# Side-chain replacements in a nanobody modelled against a DUF4326 protein

The target was a DUF4326 domain-containing protein, possibly represented here by a single domain. The site was a largely helical surface near its C-terminus, with a hydrophobic patch bordered by polar residues.

Target sequence: MKPDITVVNKHHKAVGEYIGRGSPLGNPIPINNEIGDTRTVVIAKYKVWLDQKIADEDPVVCNELNRLAHIVMQDKPLRLVCYCKPQACHGDVIRAVLLKALKDLK

Starting nanobody sequence: QVQLQESGGGLVQAGGSLRLSCAASGHTSIIAAVGWFRQAPGKEREFVGAIRFFGRRTSYADSVKDRFTISRDNAKNTVYLEMNNLKPEDTAVYYCAAGDGLFGLTYSESDYIYWGQGTQVTVSS

Modelled complex:
Amino acid sequence: MKPDITVVNKHHKAVGEYIGRGSPLGNPIPINNEIGDTRTVVIAKYKVWLDQKIADEDPVVCNELNRLAHIVMQDKPLRLVCYCKPQACHGDVIRAVLLKALKDLK
Amino acid sequence: QVQLQESGGGLVQAGGSLRLSCAASGHTSIIAAVGWFRQAPGKEREFVGAIRFFGRRTSYADSVKDRFTISRDNAKNTVYLEMNNLKPEDTAVYYCAAGDGLFGLTYSESDYIYWGQGTQVTVSS
Repeated sequence: MKPDITVVNKHHKAVGEYIGRGSPLGNPIPINNEIGDTRTVVIAKYKVWLDQKIADEDPVVCNELNRLAHIVMQDKPLRLVCYCKPQACHGDVIRAVLLKALKDLK
Repeated sequence: QVQLQESGGGLVQAGGSLRLSCAASGHTSIIAAVGWFRQAPGKEREFVGAIRFFGRRTSYADSVKDRFTISRDNAKNTVYLEMNNLKPEDTAVYYCAAGDGLFGLTYSESDYIYWGQGTQVTVSS
């Protein structure tokens, strides 16, 4: 029971579960090209958005989160694939949510 | 693959308390939520309450809110339904049920995969 969840960049030929635009967990909040400060704000807003979707029991978001969690519950590594460079991204938020949920199963 | 066993039912006077247990065995690592349902004679089975293991989120039917409490003992793979201030209308067979959804919870029986055999609770006036 050692969850293995990593966020990987698609440009590094990563194979895994896509979480970028067009996917159910894609970040709907636009990123300003002004670097650093705007990224931190957008990621914080994504966390609020995701927490609200979970609280509302939104079926699109919740079904996808369950699908991803079930990969790890089967003792398989989960790679969250996005186009974010090595910088912080919404994938880090998804990873944190999944890890917390899996810990709470115990 | 998963077996659920209810216990703790019985006869109690109105105003009394009972604690039901739902013990899980087998492939318990796939269980992410436990719900309690009840069926009174001549009625359809109805939702009582549930606990979703992520965030220890609980929900209850309006008829039992503030009188019933659901809790989980992680070490024992057991979920409890603590019933206080019992009324004759709480008389029913109580079932526990388990589902594999970490996120999203509905009051529907269709969200639960595994079911116990039920335990009788009888509240006399």

Residues are numbered sequentially along each chain, without an antibody numbering scheme. All structures and effects on binding were computed rather than measured.

Initially, the binder's CDR3 placed F103 among target I54, C62, L65, N66, V97, L98 and A101. In CDR2, F53 touched target L105, while F54 lay against target K100, A101 and D104. Each trial modified the best design so far, called the template, and replacements always refer to the binder.

## Trial 1: S29R/A32L

In the S29R/A32L variant, altered in CDR1, the predicted interaction with the target was weakened. The larger L32 reached target M73 and L105, whereas R29 only grazed M73. Binder F53 and R72 lost their contacts with target L105, suggesting that the added bulk displaced useful interactions. The template was retained.

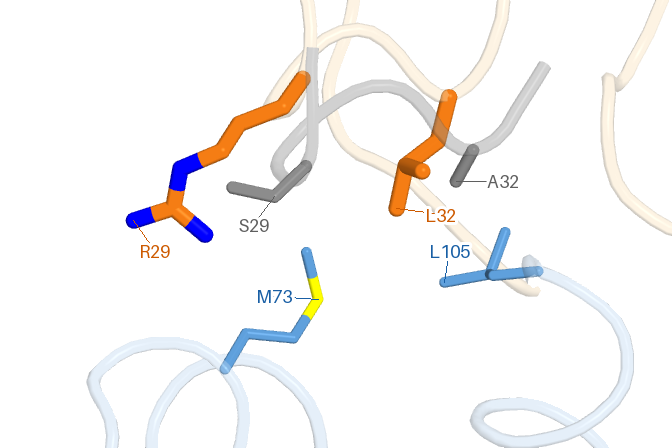
S29R/A32L near target M73 and L105, with old side chains gray, new ones orange and target residues blue. Dashes in these pictures mark polar contacts in a single prediction; the text follows the consensus of the predictions, so the two can differ.

## Trial 2: G55R/L102V

G55R/L102V, in CDR2 and CDR3, was predicted to favor binding strongly. Where glycine had scarcely met the target, R55 formed a salt bridge with target D51 and a backbone hydrogen bond to D104. V102 kept the backbone bond to target N66 but exchanged contacts with A101 and L105 for M73. Charge pairing plausibly helped, although neither replacement was isolated. This variant became the template.

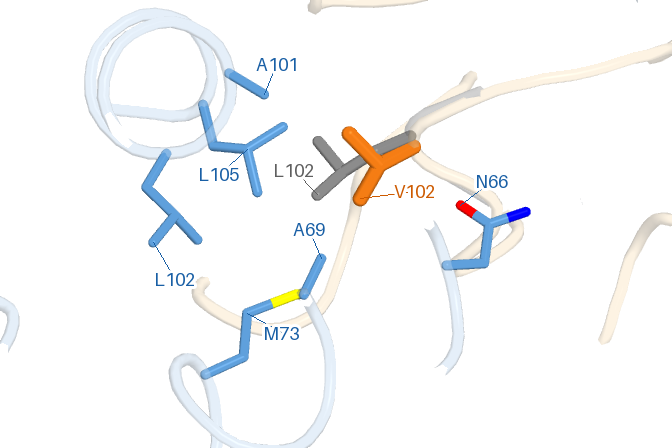
L102V beside target N66, M73, A101 and L105.

## Trial 3: A32F/F54L/D100V/V102L

The A32F/F54L/D100V/V102L variant, spanning all three CDRs, was a far worse predicted binder than the template. No reliable complex emerged. The replaced residues had touched target L105, K100, A101, H70 and N66, so the loss could not be localized. The variant was discarded.

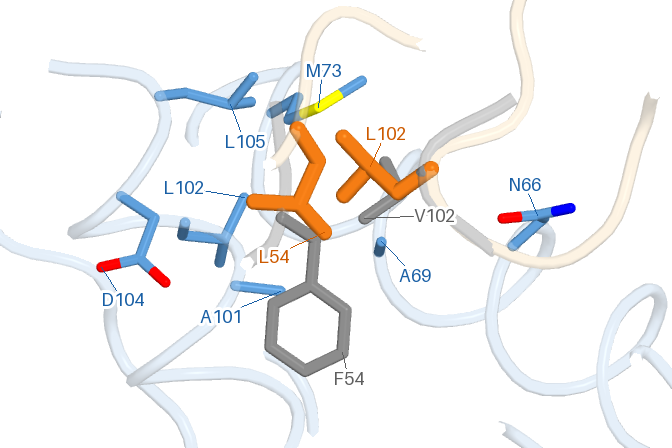
V102L and F54L with target N66, M73, A101, D104 and L105.

## Trial 4: G101N

With G101N in CDR3, the modelled interaction was strengthened. Both glycine and asparagine only brushed target N66, so the contacts did not explain the gain. Asparagine may have restrained the loop, since it permits fewer backbone conformations. G101N entered the template.

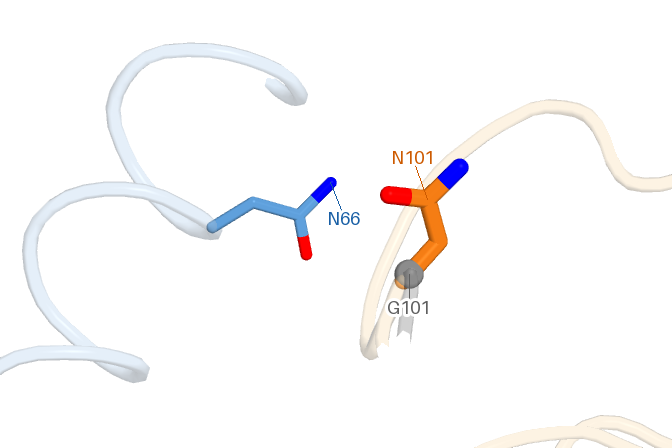
G101N beside target N66.

## Trial 5: S29N/F54D/N101P/L105I

S29N/F54D/N101P/L105I, distributed over the three CDRs, strongly disfavored predicted binding. The complex could not be placed reliably. Aspartate put a charge where an aromatic ring had covered target K100 and A101, and proline constrained the CDR3 backbone. Either might have been disruptive, and the template stood.

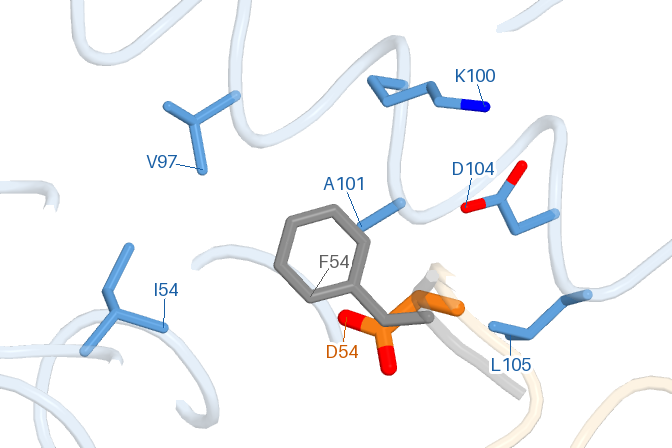
F54D laid onto the template's pose, near target V97, K100, A101 and D104.

## Trial 6: R55S/D100R

The R55S/D100R variant was expected to bind far worse than the template. In CDR2, serine lost the bonds to target D51 and D104. In CDR3, R100 added a hydrogen bond to target H70, but the binder shifted, and its F53 left target L105. Losing the salt bridge was a plausible, unisolated cause. Neither replacement was kept.

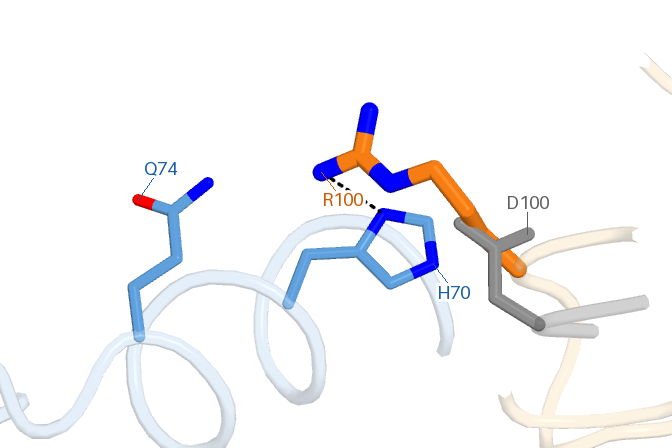
D100R beside target H70 and Q74.

## Trial 7: D100T

In the D100T variant, the predicted interaction was preserved. Threonine packed less against target H70 than aspartate had, but maintained the backbone hydrogen bond to it. The negative charge at this CDR3 position therefore appeared dispensable. The template was unchanged.

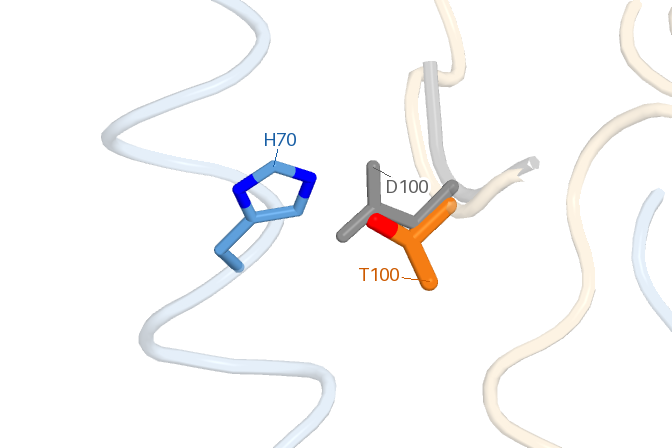
D100T beside target H70.

## Trial 8: A32I/F54L

A32I/F54L, in CDR1 and CDR2, was computed to disfavor binding strongly. I32 gained contact with target M73, while L54 left target K100 for D104 and L105. Binder R55 lost its bonds to target D51 and D104 and approached the like-charged K100. New hydrophobic contacts apparently could not compensate, and the pair was discarded.

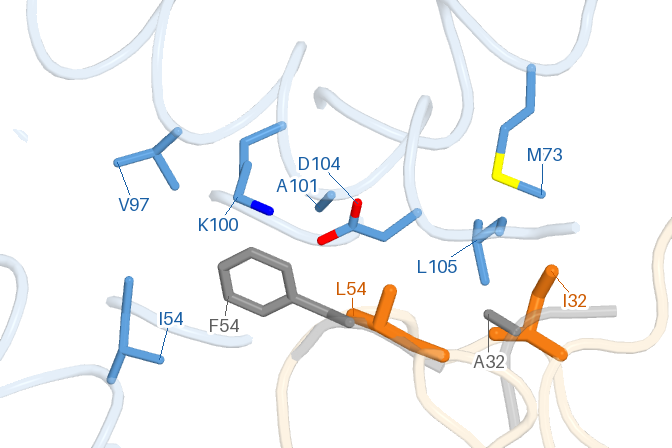
F54L and A32I with target M73, K100, A101, D104 and L105.

## Trial 9: L105I

The L105I variant was about as good a predicted binder as the template. Both isomers at this CDR3 position rested against target E57, suggesting that the contact was insensitive to side-chain branching. Leucine was retained.

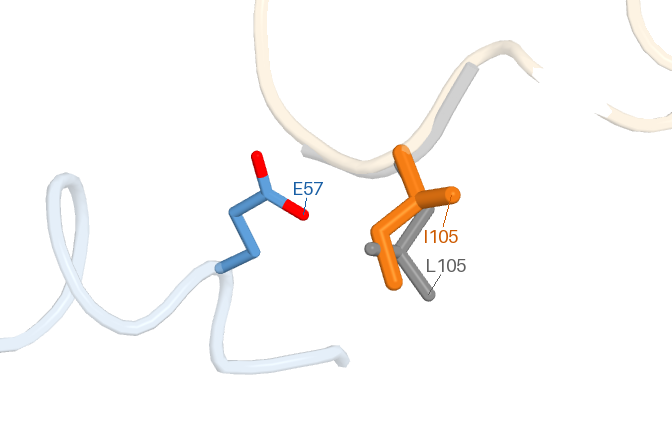
Binder L105I beside target E57.

## Trial 10: I30P/I31R

In the I30P/I31R variant, the modelled interaction was weakened. P30 lost a marginal contact with target M73, while R31, like isoleucine, only skimmed target L105. These small differences explained little, although proline may have altered the shape of CDR1. Both isoleucines stayed.

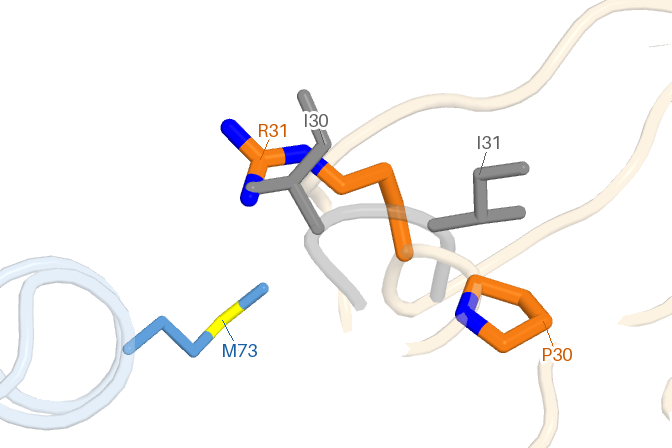
I30P/I31R near target M73.

## Trial 11: F54L

F54L alone, within CDR2, strongly disfavored predicted binding. Leucine kept contact with target A101 but exchanged K100 for D104. Binder R55 again lost both its bonds, and framework R72 lost one to the backbone of target D104. The aromatic ring thus seemed to position neighboring polar groups, and its removal could account for trials 3 and 8. Phenylalanine was retained.

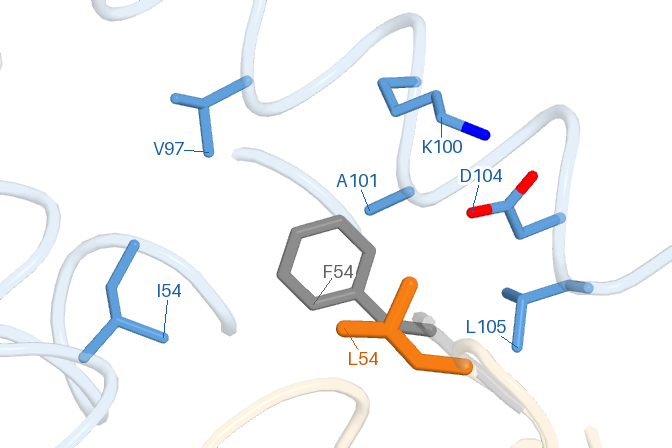
F54L among target V97, K100, A101 and D104.

## Trial 12: G104Y

The G104Y variant was expected to bind about as well as the template. Glycine had made little contact from this CDR3 position, whereas tyrosine lay against target E57, C62 and N63 and hydrogen-bonded to N63. However, binder F103 lost contact with target I54, and binder L105 no longer packed against E57. Gains and losses may have cancelled, and glycine stayed.

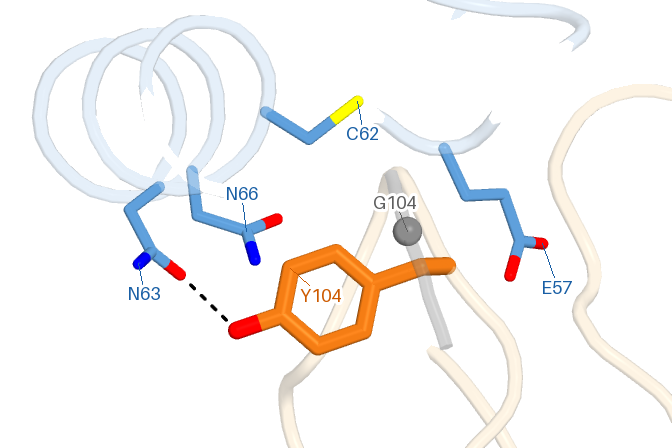
G104Y with target E57, C62, N63 and N66.

## Trial 13: R56G/D100T/V102N/L105P

In the R56G/D100T/V102N/L105P variant, the predicted interaction was strengthened. Position 56 in CDR2 made no lasting contact before or after. In CDR3, T100 and N102 preserved the backbone bonds to target H70 and N66, and P105 still met E57. N102 additionally touched target A101, and binder N101 gained a hydrogen bond to H70. The loop may have been better seated, but no single replacement could be credited. All four entered the template.

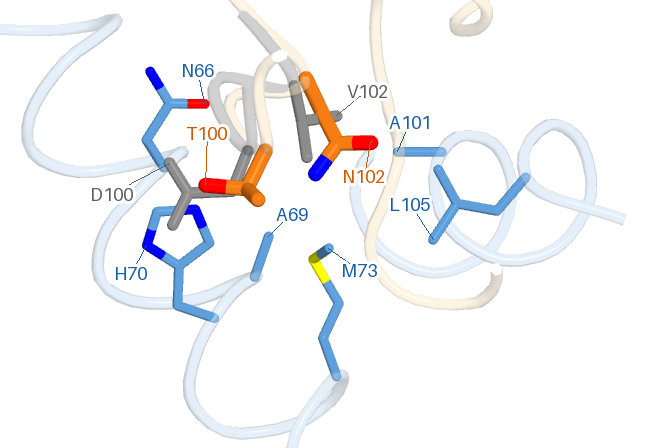
V102N and D100T with target N66, H70, M73 and A101.

## Trial 14: F103T

F103T within CDR3 was predicted to disfavor binding strongly. No dependable binding mode remained. Small, polar threonine presumably could not fill the space that phenylalanine had occupied among target I54, L65, V97 and L98. The template was retained.

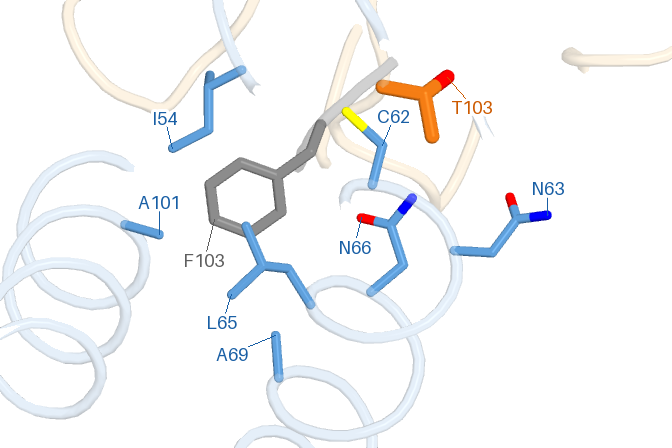
F103T laid onto the template's pose, near target I54, C62, L65 and N66.

## Trial 15: F54L/T100S/N101I/G104R

The F54L/T100S/N101I/G104R variant was a far worse predicted binder than the template, with no reliable complex. In CDR3, isoleucine could not reproduce asparagine's polar bond to target H70. However, F54L had already been damaging alone, so the three CDR3 replacements could not be judged. None was kept.

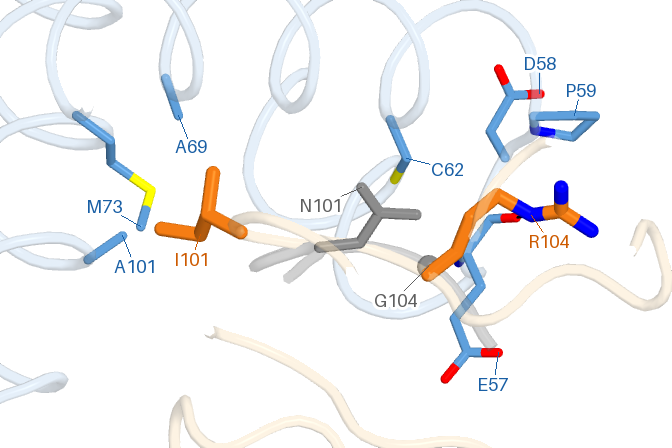
N101I and G104R with target E57, C62, A69 and M73.

## Trial 16: F53M/F103Y

In the F53M/F103Y variant, the computed interaction was preserved. Methionine in CDR2 maintained the hydrophobic contact with target L105. Tyrosine in CDR3 reproduced all of phenylalanine's contacts and added a hydrogen bond to the backbone of target V97. The pocket apparently accommodated either ring, but the pair brought no clear gain and was not adopted.

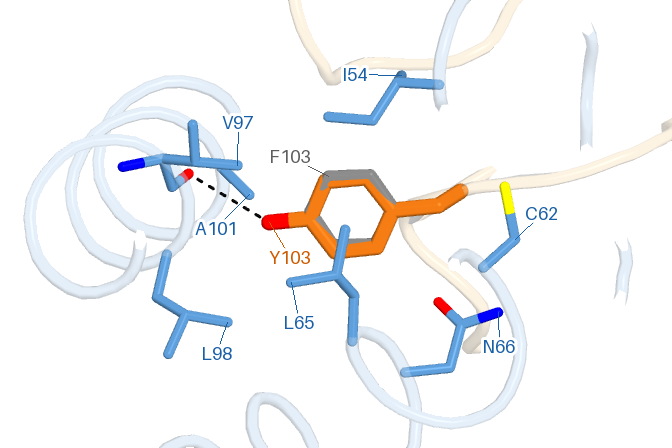
F103Y among target I54, C62, L65, N66, V97, L98 and A101.

## Trial 17: F103Q

F103Q within CDR3 strongly disfavored modelled binding and left no credible docking position. Glutamine is longer than threonine, yet its polar amide was evidently no substitute for an aromatic ring among the target's hydrophobic side chains. The template stood.

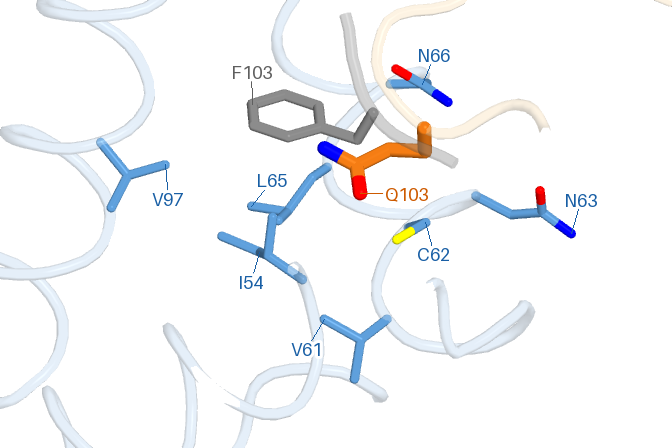
F103Q laid onto the template's pose, near target I54, C62, L65 and V97.

## The resulting design and the target's preferences

The best design came from trial 13 and was predicted to bind far better than the starting nanobody. Relative to the start, it carried G55R, R56G, D100T, G101N, L102N and L105P.

Final sequence: QVQLQESGGGLVQAGGSLRLSCAASGHTSIIAAVGWFRQAPGKEREFVGAIRFFRGRTSYADSVKDRFTISRDNAKNTVYLEMNNLKPEDTAVYYCAAGTNNFGPTYSESDYIYWGQGTQVTVSS

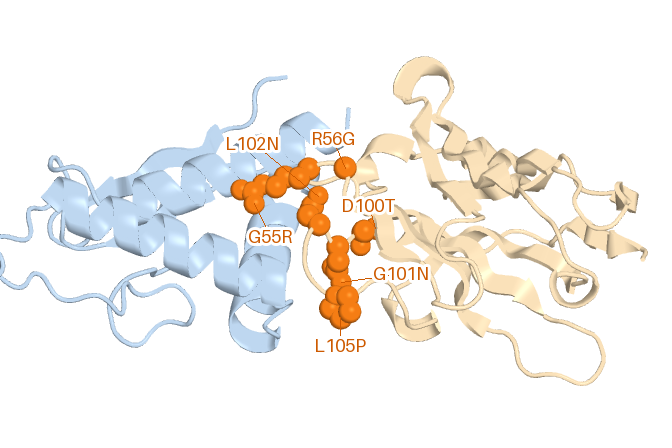
The final complex, with the target pale blue, the binder pale orange and side chains differing from the start shown as orange spheres.

The predictions favored two aromatic anchors on the binder: phenylalanine, or possibly tyrosine, at 103 in the pocket lined by target I54, L65, V97 and L98, and phenylalanine at 54 against target V97, K100 and A101. The better designs also paired binder R55 with target D51 and kept a hydrophobic residue at 53 against target L105.

In CDR3, the predictions favored asparagine over glycine at 101, with backbone hydrogen bonds from positions 100, 102 and 103 to target H70 and N66. Binder positions 100, 104 and 105 tolerated some variation. The changes to avoid were small or nonaromatic polar residues at 103 and loss of the ring at 54. Removing R55, enlarging A32 and replacing I30 and I31 were also suspect, although tested only in combination.